Interviewer: The target is a xylose isomerase-like TIM barrel domain-containing protein from Eubacteriales, possibly just one domain of it: MVVHSGSCAKISRQQALQLAADTLQRALRQMDEEGLGHIHLCPETMGKLNQLGDLEEVLTLCTLDERLIPCIDFGHLNARSFGALCQPKGMEPIFEHMEQLLGNERMRNFHAHFSKIEYTQPGGEKRHLTFADTVFGPSFEPLAELLCKKNASPTIICESAGTQAEDALWMKEFYQDCLRQQGGKSE

The starting design is a 65-residue minibinder: MKIILGFDVTEDEFIEVAKIFEDKGLPFDVRVGFDYETGEAIFSFYVDVAQLDDETLKFVESFRR

How does it sit?

Designer: Its second strand pairs with the target's backbone at C42 and E44, while its first helix lies against target residues from R26 to H38. Binder F14, F34 and F43 cover a largely hydrophobic surface. All structures and binding changes here are computed predictions, not experimental observations.

Interviewer: The first candidate makes the replacements I15→L and V30→E in the binder. Do they weaken predicted binding?

Designer: Yes, they do. L15 keeps target Q30 and M31 but loses E34. E30 still touches target L41, but the backbone hydrogen bond to C42 disappears. A charge beside leucine may disturb the strand pairing, though either replacement could be responsible.

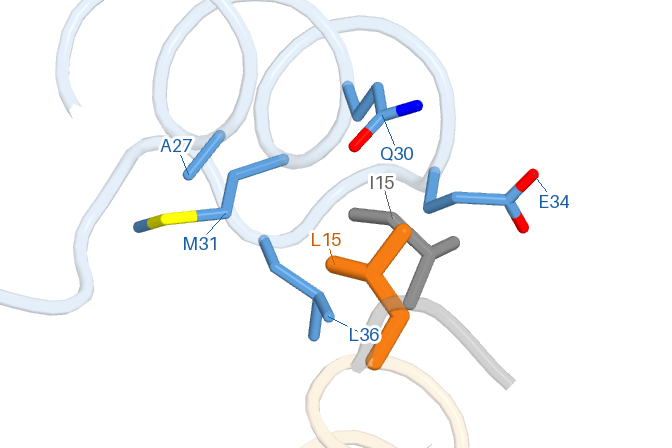
I15→L near target Q30, M31 and E34, with the old side chain gray, the new one orange and target residues blue. Each close-up shows one of several predicted models, with close polar atoms joined by dashes; the text goes by what most predictions agree on, which may be fewer bonds.

Interviewer: Is the candidate with E11→N and Y36→W predicted to bind worse than the parent, our best design so far?

Designer: Yes, worse. Neutral N11 gives up the salt bridge to target R26. W36 loses tyrosine's hydrogen bond to the target's R13 backbone and trades N50 and Q51 for A16. Either loss might matter.

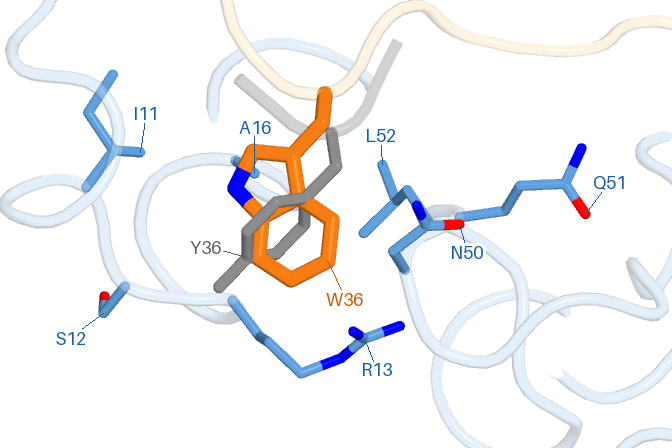
Y36→W near target R13, A16 and L52.

Interviewer: Briefly, what do E22→K and F34→Y do to binding?

Designer: They impair it, according to the model. K22 hydrogen-bonds to the target's G35 backbone instead of H38. Y34 gains target T23 but loses L24 and L61, so its hydroxyl may suit that greasy patch poorly.

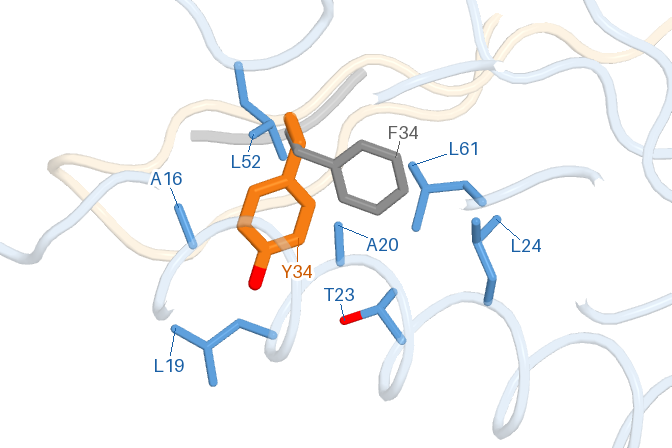
F34→Y among target A20, T23, L24 and L61.

Interviewer: Do R31→V and F43→L weaken binding?

Designer: No, predicted binding looks unaffected. V31 settles against target E44, C71 and H113, where arginine makes little contact. The smaller L43 loses target A27 and only grazes L41. A gain and a loss may be cancelling.

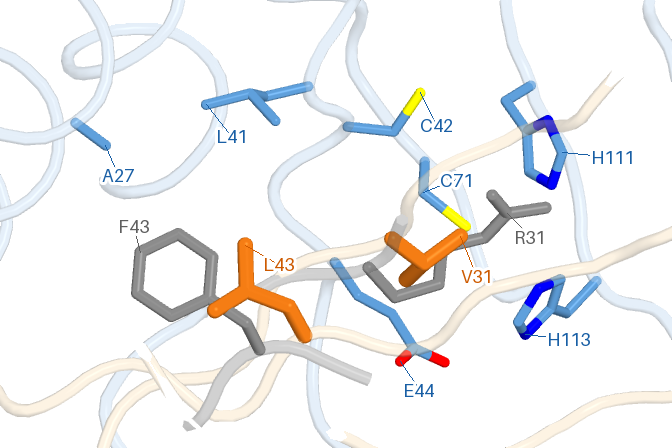
R31→V and F43→L with target A27, L41, C71 and H113.

Interviewer: Is the E22→S, Y36→F candidate worse than the parent?

Designer: No, the predictions are comparable. S22 keeps the hydrogen bond to target H38. F36 rests on target R13, A16 and L52 without a hydrogen bond, suggesting that tyrosine's hydroxyl is dispensable.

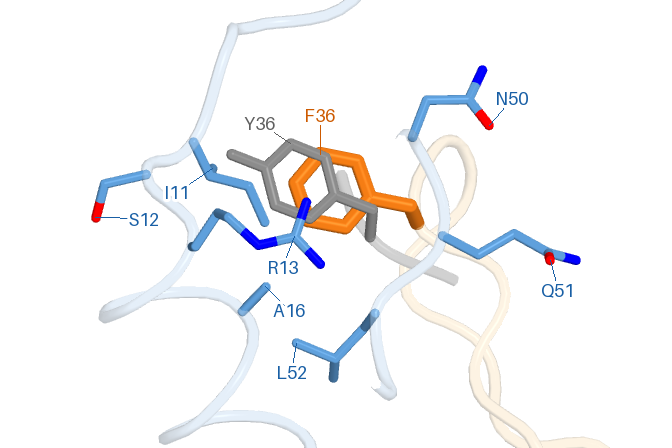
Y36→F beside target R13, A16 and L52.

Interviewer: What about E22→D with T38→Y?

Designer: They improve predicted binding, and this becomes the parent. The shorter D22 still touches target L36 and hydrogen-bonds to H38. Y38 has no lasting target contact, although binder F43 now reaches target T23. These contacts don't clearly explain the gain.

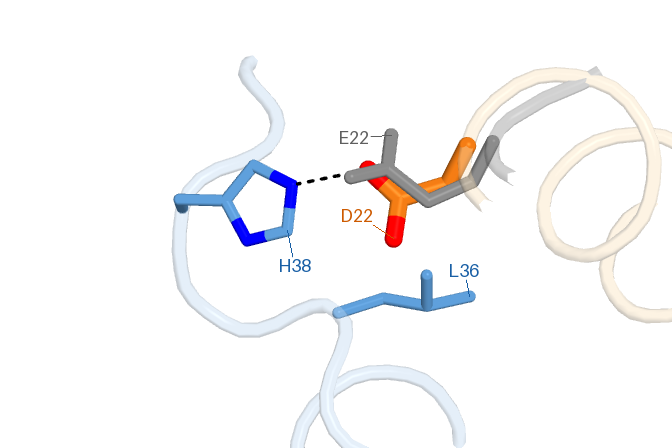
E22→D beside target L36 and H38.

Interviewer: Do A18→D and D22→E weaken binding?

Designer: Yes, the predicted drop is large. The model cannot place the binder reliably, so there are no new contacts to interpret. Since E22 is tolerated in the starting design, I suspect D18, which puts a charge where alanine sits near the target's hydrophobic L36 and I39.

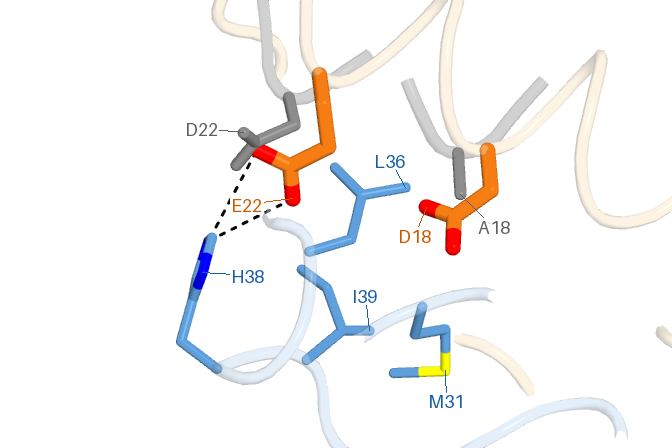
A18→D and D22→E with target M31, L36, H38 and I39.

Interviewer: Does the I15→N, D35→I candidate fall behind the parent?

Designer: Yes, it is predicted to be worse. N15 hydrogen-bonds to target Q30 but leaves M31 and E34, and binder K19 loses its salt bridge to E34. Neither residue at binder position 35 holds a target contact, so losing isoleucine's hydrophobic bulk at 15 seems the likelier cause.

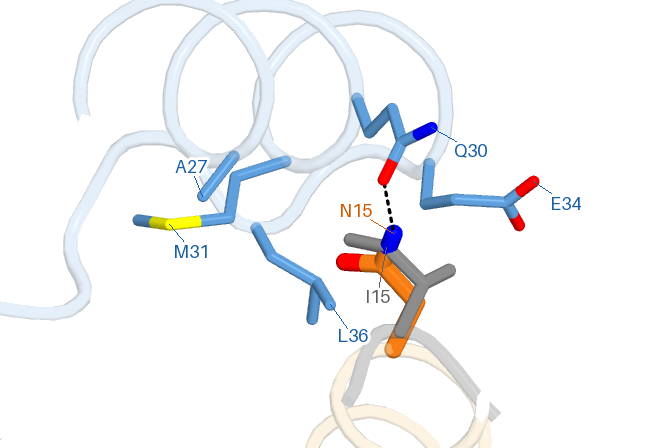
I15→N near target Q30, M31 and E34.

Interviewer: And the effect of D29→I with R31→V?

Designer: A large predicted improvement, and both replacements carry forward. I29 lies against target H111, as aspartate does. V31 gives up the salt bridge that R31 makes to target E44 in the parent, but nestles against E44, C71 and H113. Binder Y46 also gains H113. Compact nonpolar packing apparently suits this spot, and F43→L may mask that benefit in the earlier candidate.

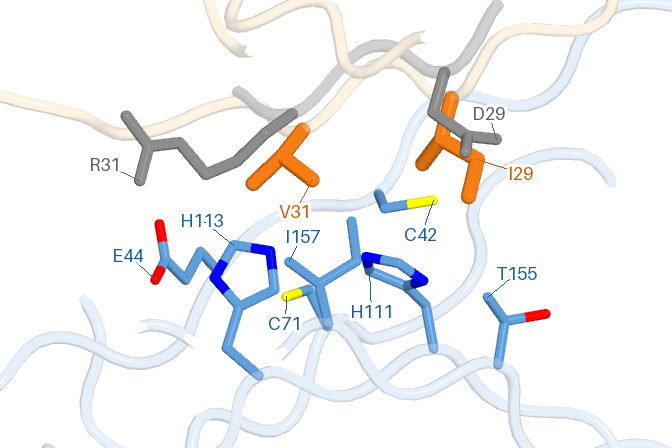
D29→I and R31→V against target E44, C71, H111 and H113.

Interviewer: Do E11→Q and V32→L weaken binding?

Designer: Yes, in the prediction they do. Q11 merely brushes target R26, with no salt bridge. L32 preserves the strand pairing but loses target L24, and binder F14 and F43 also shed contacts. The larger leucine may crowd its neighbours, but the effects aren't separated.

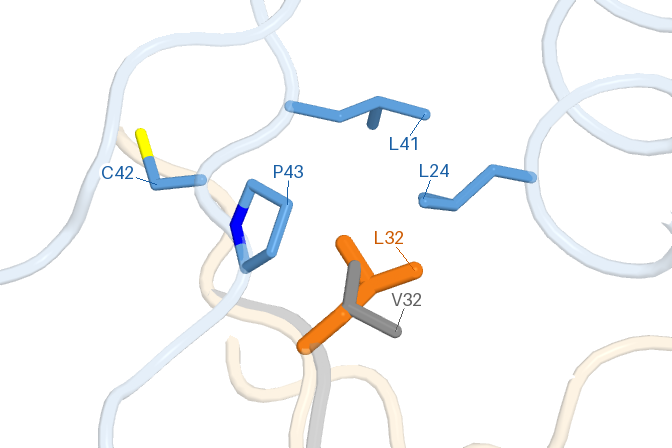
V32→L near target L24, L41 and C42.

Interviewer: Is the V31→R, E40→D candidate worse than the parent?

Designer: Yes, it is predicted to be far worse. R31 forms a salt bridge with target E44, but binder Y46 loses its hydrogen bond to target E159. Binder position 40 has little contact either way, so I infer that the long, charged arginine fits poorly despite its ion pair.

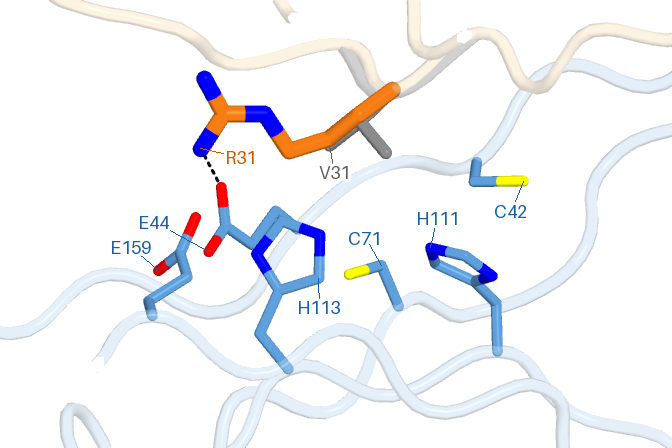
V31→R near target E44, H113 and E159.

Interviewer: In short, how do F28→L and Y46→H affect binding?

Designer: They lower the predicted strength. L28 keeps phenylalanine's contact with target I39. H46 loses target H113 and the hydrogen bond to E159, and hardly reaches I157. Histidine's shorter reach is the more obvious suspect.

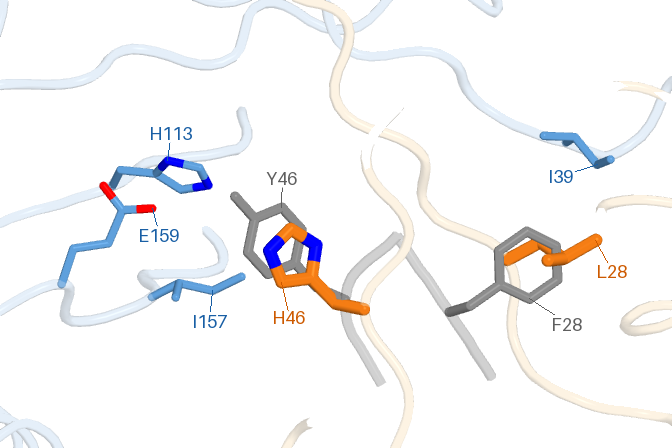
F28→L and Y46→H with target I39, H113, I157 and E159.

Interviewer: Do D12→L and Y36→N weaken binding?

Designer: No, it looks unchanged in the model. Binder position 12 stays clear of the target. N36 loses target I11 and A16, but keeps L52, touches Q51 and hydrogen-bonds to the N50 backbone. An aromatic ring seems optional here.

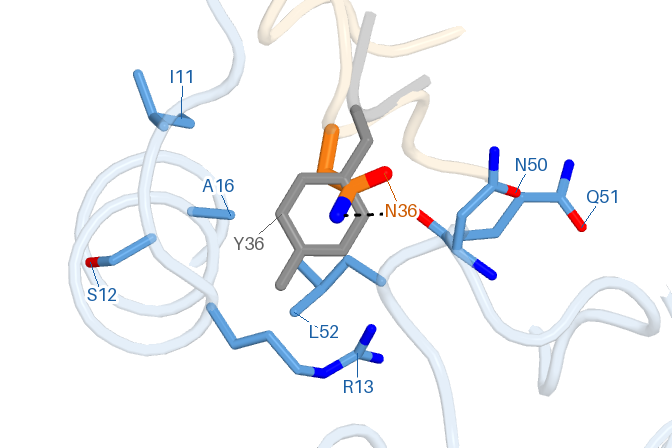
Y36→N beside target N50, Q51 and L52.

Interviewer: Is the candidate with A18→I and Y38→L any worse than the parent?

Designer: No, they're predicted to be comparable. I18 makes fuller contact with target L36 and I39, while L38 has no stable partner. Binder F14, K19 and Y36 each lose some packing, perhaps offsetting the gain.

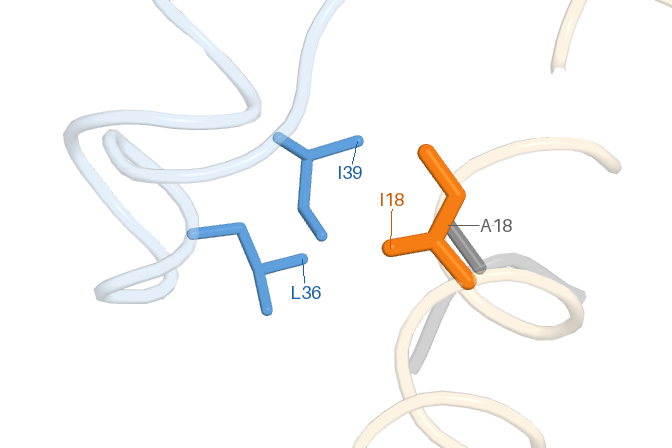
A18→I against target L36 and I39.

Interviewer: Briefly, I29→A with Y38→L?

Designer: No appreciable predicted effect. A29 loses target H111, and L38 again sits free of the target. Isoleucine's bulk therefore seems unnecessary, which points toward V31 for the earlier large gain, though removing D29's charge could also contribute.

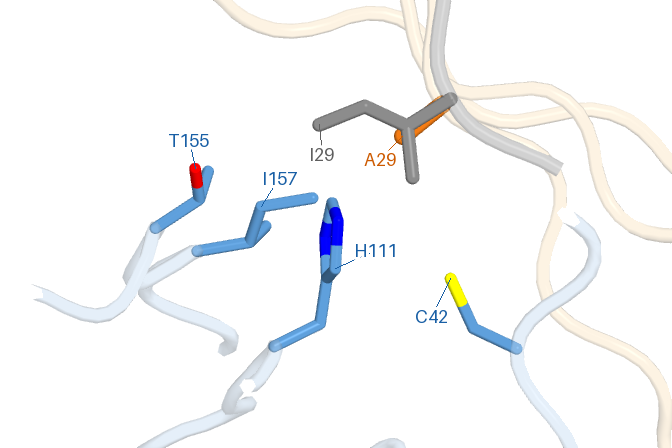
I29→A near target H111, T155 and I157.

Interviewer: Do E11→K and Y46→K weaken binding?

Designer: Yes, that is the prediction. K11 touches target T23 but brings a positive charge near R26, which should repel it. K46 makes a salt bridge with target E159 and keeps I157, yet loses H113. The new ion pair apparently cannot offset the combined costs.

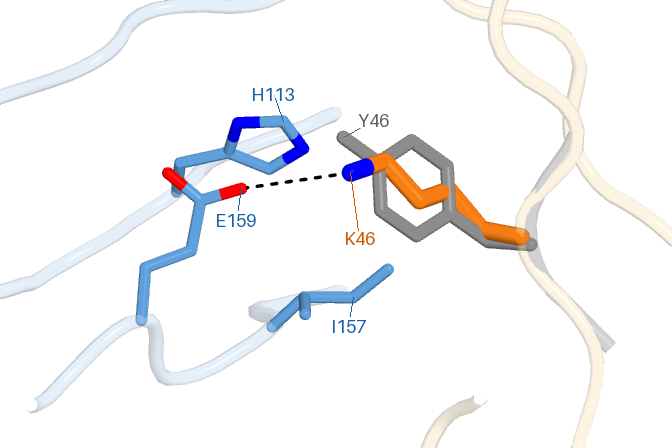
Y46→K near target H113, I157 and E159.

Interviewer: Is the E11→Y, G39→M candidate worse than the parent?

Designer: No, the model finds them comparable. Y11 loses the bridge to target R26 but lies along T23, A27 and Q30, hydrogen-bonding to Q30 and the A27 backbone. M39 reaches target I11, A16, L19 and A20, where glycine has no steady contact. These additions may compensate for the bridge and for packing lost elsewhere.

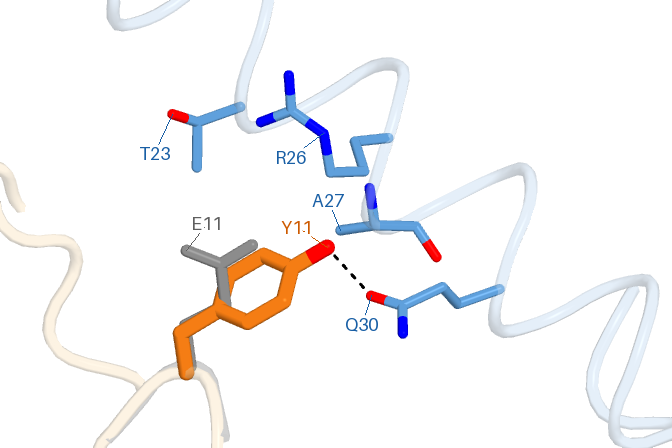
E11→Y beside target T23, R26, A27 and Q30.

Interviewer: What do V31→P and Y36→M do to binding?

Designer: They impair it in the prediction. P31 keeps target C71 and H113 but loses E44, while M36 trades target I11 for R13 and Q51. Binder position 36 tolerates phenylalanine and asparagine, so I lean toward proline as the cause, since it lacks a backbone NH and fits strands poorly.

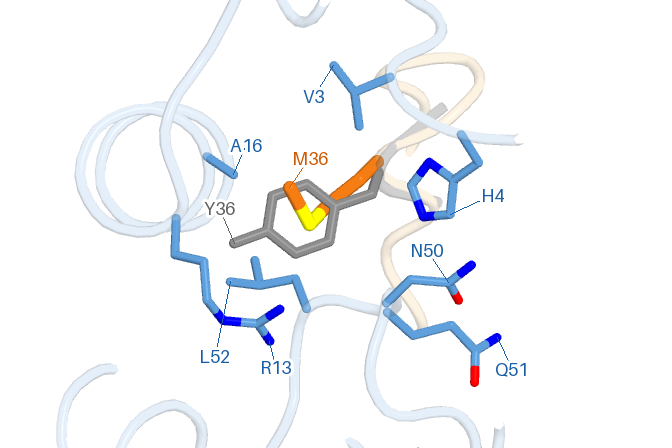
Y36→M near target R13, A16, Q51 and L52.

Interviewer: Which design comes out best overall?

Designer: The one carrying E22→D, T38→Y, D29→I and R31→V. It has a confidently modelled interface and is predicted to bind far better than the start: MKIILGFDVTEDEFIEVAKIFDDKGLPFIVVVGFDYEYGEAIFSFYVDVAQLDDETLKFVESFRR

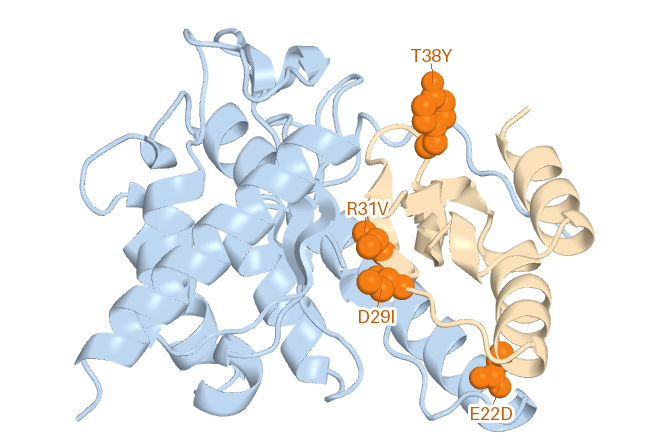
The final complex, with the target pale blue, the binder pale orange and side chains that differ from the start as orange spheres.

Interviewer: So what does this target want from a binder?

Designer: The predictions favor a strand paired with target C42 and E44, carrying compact valines at binder positions 30, 31 and 32. Valine at 31, against target C71 and H113, has the strongest support. Around that strand, they favor binder F14, I15, F34 and F43 on the hydrophobic surface, and Y46 spanning target H113, I157 and E159.

On the helix, they favor glutamate at 11 facing target R26, unless other contacts compensate, K19 near target E34, and a hydrogen-bonding partner for target H38 at 22. Binder positions 29, 36 and 38 look more forgiving.

They disfavor acids at binder positions 18 and 30, lysine at 11, arginine or proline at 31, and swapping close packing for a polar bond. Because the replacements come in pairs, each of these individual preferences remains an inference.